Q: What is the target, and where does the binder sit?

A: It is a response regulatory domain-containing protein from Bacteroidota, possibly just one domain of it. The binder, a nanobody, faces a site formed by two helical stretches and their neighbouring loops.

Q: These are the starting sequences.

Target: MIPIAMCIDDDPIVLMLNDLILKEQFFCDQLIKLDKAEFALDYFRQQTTLPSSDWSLPNIIFLDINMPVMDGWEFLEIFTKEFTQFHDKIKVVILSSSVNPADLELAKNHPLVINFIPKPIGETELENLKKHESIAAFF

Nanobody: QVQLAESGGGLVQPGGSLRLSCSASGGDLKIRMMGWYRQAPGKQRELVASIFWWASGITNYADSVKGRFTISRDNVEKRVYLEMNNLKPEDTAVYYCNAVIDRTAYWGQGTQVTVSS

Co-folded model of the target and the binder:
Amino acid sequence: MIPIAMCIDDDPIVLMLNDLILKEQFFCDQLIKLDKAEFALDYFRQQTTLPSSDWSLPNIIFLDINMPVMDGWEFLEIFTKEFTQFHDKIKVVILSSSVNPADLELAKNHPLVINFIPKPIGETELENLKKHESIAAFF
Amino acid sequence: QVQLAESGGGLVQPGGSLRLSCSASGGDLKIRMMGWYRQAPGKQRELVASIFWWASGITNYADSVKGRFTISRDNVEKRVYLEMNNLKPEDTAVYYCNAVIDRTAYWGQGTQVTVSS
């Protein structure tokens, strides 16, 4: 299991369903659930105030695109610019309720994005994700 | 109405250089990303390079062009460039400008690049 994952989604039902499936599939030891992108930015800003030996960083962020105030692409812009010291430790999986060709294009070209998964997350998608070189050692 | 205009293709010898240009025009443009794809005869269209507009300096390159090609942008002119150096016959293709503006993808009509001795 990976030590830490994070889910960012403004829908509390989606957060609950993701927690359930990640637990059932033994994906992560801890799941950080956040319902606003700004709270995730605050989490990472707090981590930068600590020595690197004390960082508590997710290996994977499951990021919803469609959120009010700050959408998932705006989050990624800020995250990528502000937290370059985390880029080799954290990967992003984009979650979307529908497949939009423009969102797929952005996901394919972003260096931190390793997958694009239509909601809801299923067992097959998680089994494929466990094989990704960045996290495969944890499974 | 968004329009993408490409220029700069042509015929060049192996080892030569070309610079492609693409401009985006139309109303109020929330550009998120611009880039270049290419398609050789009988092959699938493939990414060459991309640059994010809202995340300074984030670029992505196909492995086959890393170290030879450089993507850059001009925010004022809403223009993207592809500087292609040390060109090889394998780089021969139609090169398409691509842009994601807000949540919509746009494509140029393409410009031919031919690398031949």

How should I read the answers?

A: Every structure and binding outcome here is computed, not measured. Residues are numbered sequentially along each chain, without an antibody numbering scheme. All changes are in the nanobody, and each mutant is built on and compared with the working design, the best one so far.

Q: What does p.Met33Pro do, in CDR1?

A: Met33 rests against the target's Glu105, Leu106 and Asn109. Predicted binding is reduced, and the mutant has no reliable docking position. Proline probably lacks methionine's reach and may also distort the backbone.

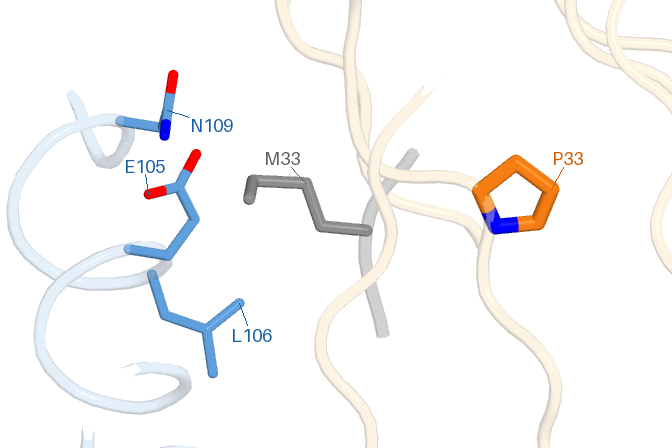
The p.Met33Pro mutant is overlaid on the earlier pose near target Glu105, Leu106 and Asn109, with the old side chain gray, the new one orange and target residues blue. Here and below, any dashes link polar atoms that lie close in one sampled model; the description keeps to bonds found in a majority of the models.

Q: And p.Arg103Ser, in CDR3?

A: Arg103 forms a salt bridge with the target's Asp103 and a hydrogen bond with its Asn66. The change is predicted to impair binding. Again the placement is uncertain, but a short, neutral serine would be unable to replace that charge pairing.

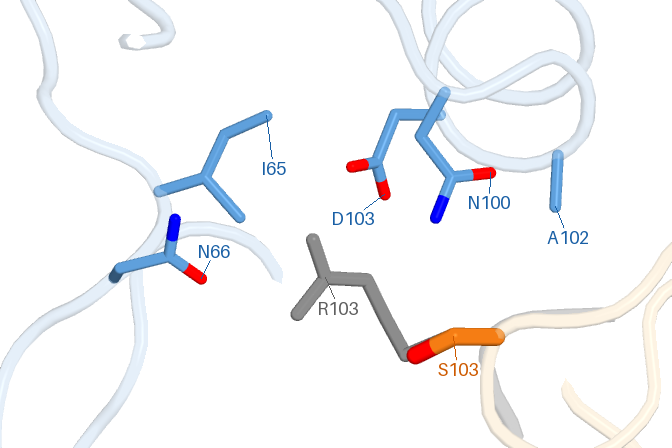
The p.Arg103Ser mutant is overlaid on the earlier pose near target Asn66, Asn100 and Asp103.

Q: What about p.Trp54Gly, in CDR2?

A: Trp54 lies against target Trp73, Leu76, Glu77 and His110. Removing its side chain is predicted to boost binding greatly, and this mutant becomes the working design. Gly54 only grazes Glu77, but the binder's Phe52 now reaches that glutamate, and its Ser56 hydrogen-bonds to it through both backbone and side chain. The bulky ring may have kept the loop from settling against the helix.

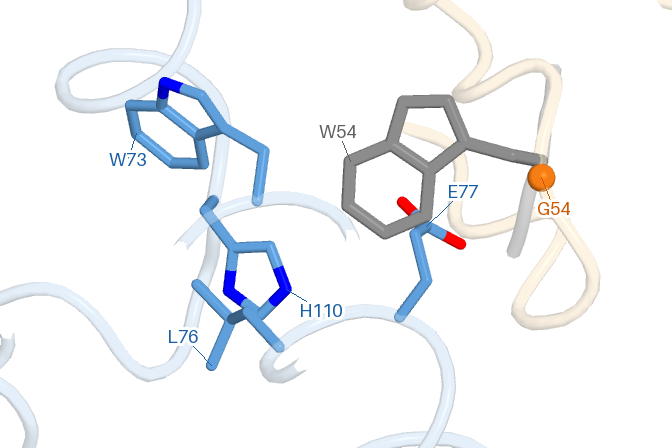
The p.Trp54Gly change is shown with target Trp73, Leu76, Glu77 and His110.

Q: How does p.Phe52Tyr + p.Ile58Leu fare?

A: In CDR2, Phe52 contacts target Glu77, Leu106, Asn109 and His110, while Ile58 contacts Thr80 and Pro111. The pair comes out far behind in the prediction. Tyr52 adds hydrogen bonds to the backbone of Leu106 and His110, and Leu58 also reaches His110. However, the binder's Tyr37 stops packing against target Glu105, and its Ala55 loses a backbone hydrogen bond to Glu77. The binder may shift to accommodate the new groups, though neither change can be blamed alone.

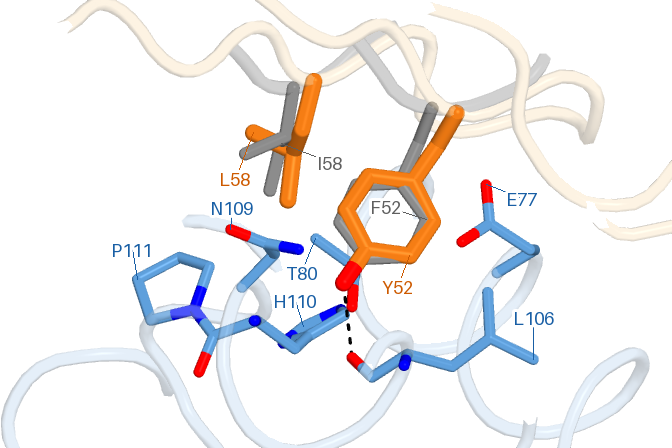
The p.Phe52Tyr + p.Ile58Leu changes are shown with target Glu77, Thr80, Leu106, Asn109, His110 and Pro111.

Q: What happens with p.Asp28Asn + p.Ala105Leu?

A: Asp28 in CDR1 has no consistent contact, and Ala105 in CDR3 just brushes target Ala102. Predicted binding is improved, so both changes join the working design. Asn28 still has no regular partner, whereas Leu105 covers target Pro101, Ala102 and Glu105. The binder's Tyr37 and Asn98 gain hydrogen bonds to target Lys108 and Glu105, respectively. Better nonpolar coverage is a plausible cause, but shedding a negative charge near an acidic surface could also contribute.

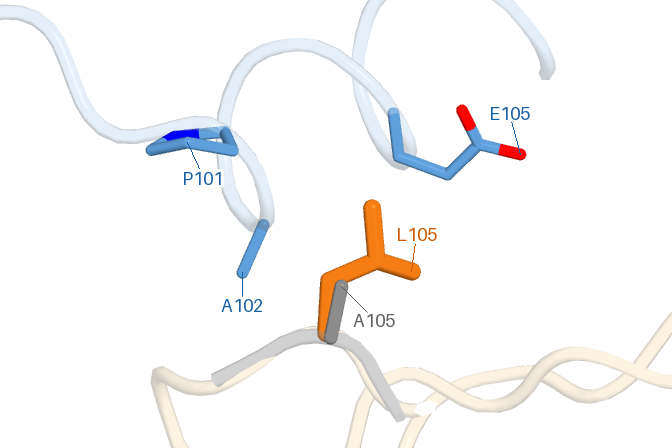
The p.Ala105Leu change is shown with target Pro101, Ala102 and Glu105.

Q: And p.Gly54Trp + p.Leu105Lys?

A: Gly54 skims target Glu77, and Leu105 lies over Pro101, Ala102 and Glu105. Together the changes are predicted to be severely damaging. Trp54 meets Glu77 and His110, while the binder's Ser56 loses its hydrogen bonds to Glu77 and its contact with Thr80. Lys105 forms a salt bridge with Glu105 but leaves Pro101. The new charge pair apparently cannot offset the losses.

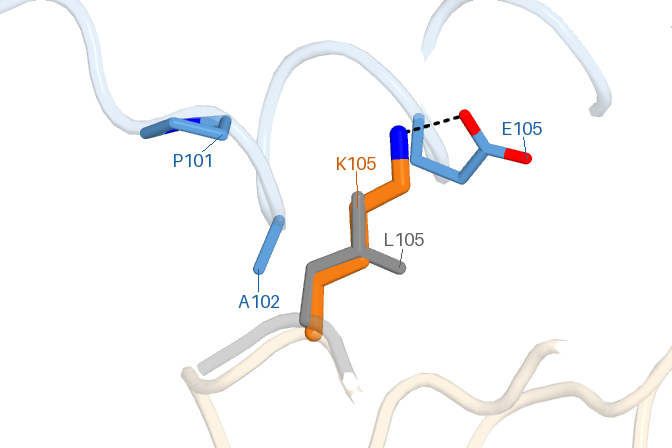
The p.Leu105Lys change is shown with target Pro101, Ala102 and Glu105.

Q: What about p.Leu105Ile?

A: Leu105 covers that same target patch of Pro101, Ala102 and Glu105. Predicted binding is essentially unchanged, and the working design keeps leucine. Isoleucine touches the same residues, with some contacts gained and others lost elsewhere. This suggests that either branched, nonpolar shape suits the spot.

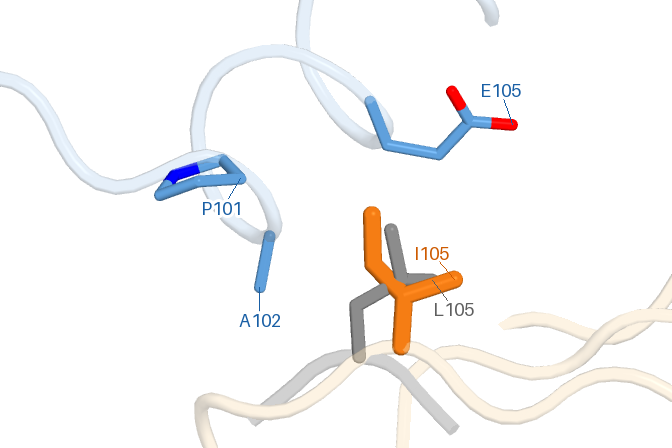
The p.Leu105Ile change is shown with target Pro101, Ala102 and Glu105.

Q: What does p.Phe52Ile do?

A: Phe52 sits among target Glu77, Leu106, Asn109 and His110. The change is predicted to diminish binding sharply. Ile52 loses His110 and makes only glancing contact with the others, and the binder's Asn60 loses its hydrogen bond to Asn109. Being hydrophobic seems insufficient here without the ring's breadth and reach.

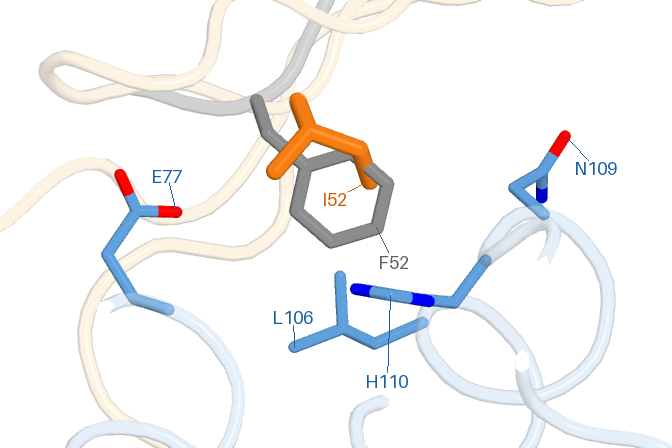
The p.Phe52Ile change is shown with target Glu77, Leu106, Asn109 and His110.

Q: And p.Gly54Trp on its own?

A: Gly54 has only its faint contact with target Glu77. The mutant comes out behind in the prediction. Trp54 leans on Glu77 and His110, and the binder's Ser56 again loses its hold on Glu77 and Thr80, consistent with crowding of the loop. The drop is smaller than when Lys105 accompanies it, suggesting that the lysine carries its own cost.

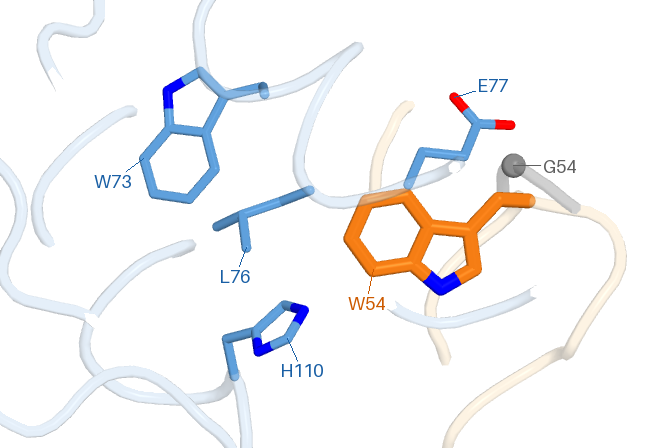
The p.Gly54Trp change is shown with target Trp73, Leu76, Glu77 and His110.

Q: How does p.Gly54Glu compare?

A: It replaces the same glycine at the edge of target Glu77, and predicted binding is reduced. Glu54 presses against Glu77, while the binder's Arg32 loses target Trp73 and its Ser56 loses Thr80. As with tryptophan, a side chain here may disturb the loop's fit, and neighbouring negative charges could add to the problem.

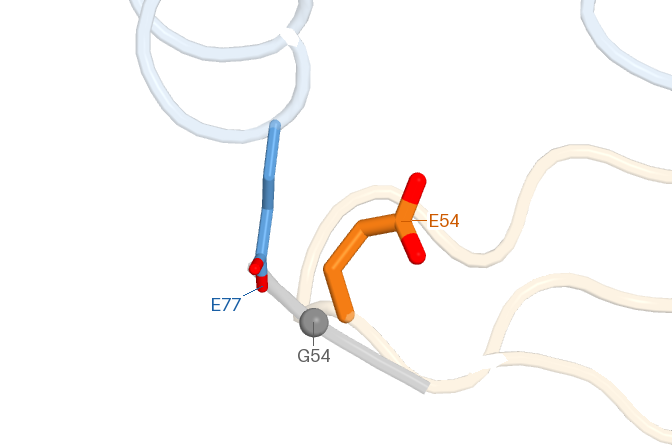
The p.Gly54Glu change is shown with target Glu77.

Q: What about p.Phe52Gly + p.Gly54Trp?

A: Phe52 spans target Glu77, Leu106, Asn109 and His110, while Gly54 hardly meets Glu77. This combination is predicted to impair binding heavily. Gly52 keeps no stable contact, and Trp54 now lies against Trp73, Glu77 and Leu106. A ring at position 54 apparently cannot stand in for the one at 52.

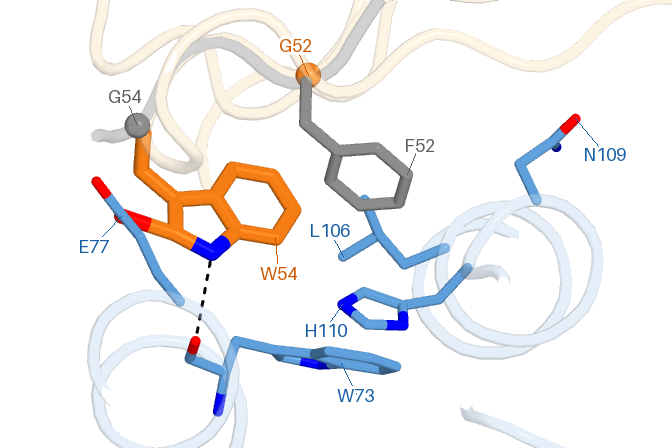
The p.Phe52Gly + p.Gly54Trp changes are shown with target Trp73, Glu77, Leu106, Asn109 and His110.

Q: And p.Ala55Leu + p.Val100Leu?

A: Ala55 in CDR2 touches target Lys81, and Val100 in CDR3 nestles against Ala102, Glu105 and Leu106. Predicted binding is greatly reduced. Leu55 makes a backbone hydrogen bond to Glu77 but leaves Lys81, and Leu100 loses Glu105. The binder's Lys30 loses its salt bridge to target Glu74, and its Tyr37 loses packing on Glu105 and the bond to Lys108. Extra bulk at either position may push the surfaces out of register.

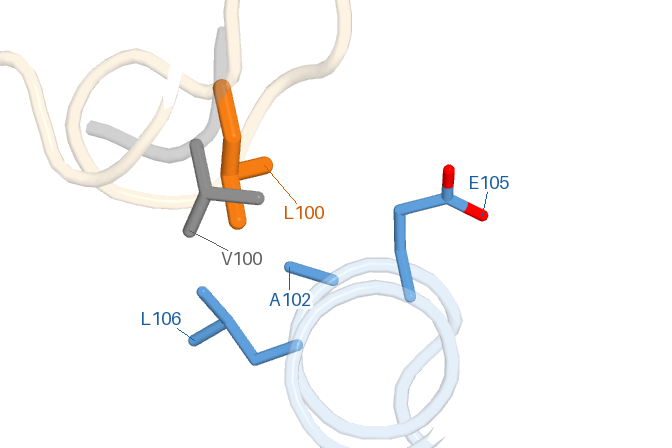
The p.Val100Leu change is shown with target Ala102, Glu105 and Leu106.

Q: How does p.Ala55Pro + p.Ile58Val fare?

A: Ala55 contacts target Lys81, and Ile58 contacts Thr80 and Pro111. The pair is predicted to be advantageous and is carried into the working design. Pro55 touches both Glu77 and Lys81, while Val58 retains only Pro111. The binder's Ser50 gains packing against target Asn109, and its Ser56 against Glu77. Proline may steady the loop and valine may let it sit closer, but their contributions cannot be separated.

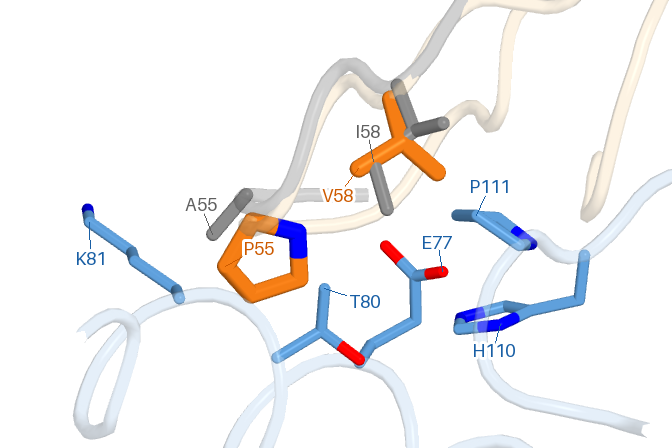
The p.Ala55Pro + p.Ile58Val changes are shown with target Glu77, Thr80, Lys81, His110 and Pro111.

Q: What happens with p.Phe52Ser + p.Leu105Arg?

A: Phe52 still spans target Glu77, Leu106, Asn109 and His110, and Leu105 now rests on Ala102 and Glu105. The mutant falls far behind in the prediction. Ser52 offers only a hydrogen bond to Glu77. Arg105 adds a salt bridge to Glu105, but the binder's Asn98 loses its bond to that residue, and its Tyr37 loses the one to Lys108. Removing the ring probably matters, given the isoleucine result, though arginine may share the blame.

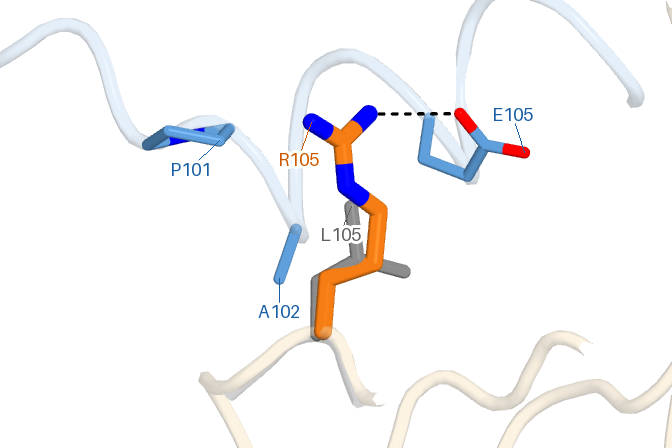
The p.Leu105Arg change is shown with target Pro101, Ala102 and Glu105.

Q: And p.Ser50Leu + p.Gly57Ser, both in CDR2?

A: Ser50 sits against target Asn109 and hydrogen-bonds to it, while Gly57 lightly touches Glu77. The pair is predicted to diminish binding. Leu50 keeps the contact but cannot make the hydrogen bond, and Ser57 adds no new partner. Losing the small polar group at 50 is a possible cause, although an effect of Ser57 on the loop is not excluded.

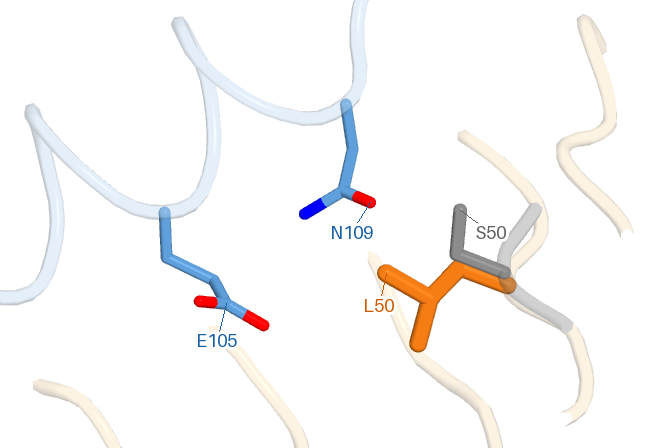
The p.Ser50Leu change is shown with target Glu105 and Asn109.

Q: What does p.Ser50Glu do?

A: Ser50 has the same hydrogen bond and close fit with target Asn109. The change is predicted to be damaging. Glu50 preserves both, but brings its negative charge near target Glu105, and the binder's Met33 loses contact with Asn109. Repulsion and added size probably outweigh the retained bond.

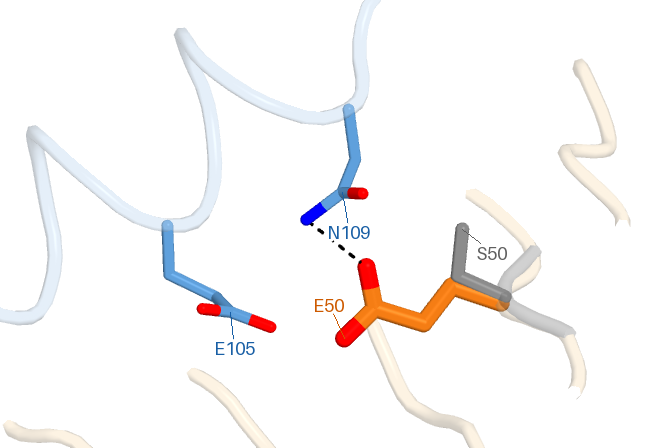
The p.Ser50Glu change is shown with target Glu105 and Asn109.

Q: Which design is best overall?

A: It is the working design carrying p.Asp28Asn + p.Trp54Gly + p.Ala55Pro + p.Ile58Val + p.Ala105Leu. Its predicted binding is greatly improved over the start, and its interface is modelled with confidence.

Final nanobody: QVQLAESGGGLVQPGGSLRLSCSASGGNLKIRMMGWYRQAPGKQRELVASIFWGPSGVTNYADSVKGRFTISRDNVEKRVYLEMNNLKPEDTAVYYCNAVIDRTLYWGQGTQVTVSS

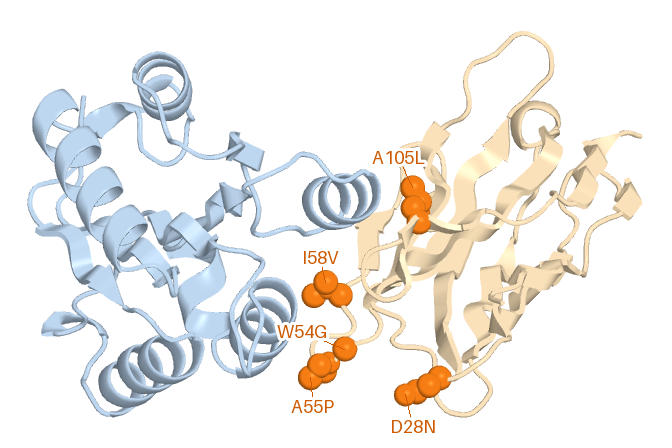
The whole final complex is shown with the target pale blue, the binder pale orange and the side chains that differ from the start as orange spheres.

Q: So what does this target want from a binder?

A: The predictions favor a phenylalanine at binder position 52, lying among target Glu77, Leu106, Asn109 and His110. They also favor a compact CDR2 around it: glycine at 54, Ser56 hydrogen-bonding to Glu77, and Pro55 with Val58, which are supported only as a pair.

Over the target's Ala102 to Asn109 stretch, the preferred design places nonpolar side chains: Met33, Val100, and leucine or isoleucine at 105. The binder's Tyr37, Ser50, Asn60 and Asn98 supply hydrogen bonds to target Glu105, Lys108 and Asn109. Its positive Lys30, Arg32 and Arg103 meet the target's acidic Asp71, Glu74 and Asp103, though only Arg103 is examined by substitution.

The predictions argue against losing the ring at 52, proline at 33, serine at 103, bulk at 54, and negative charges beside target Glu77 or Glu105. Less certainly, because the evidence comes from paired changes, they disfavor leucine at 50, 55 or 100 and a positive charge at 105. Added contacts are not enough for better predicted binding when they cost the fit of neighbouring residues.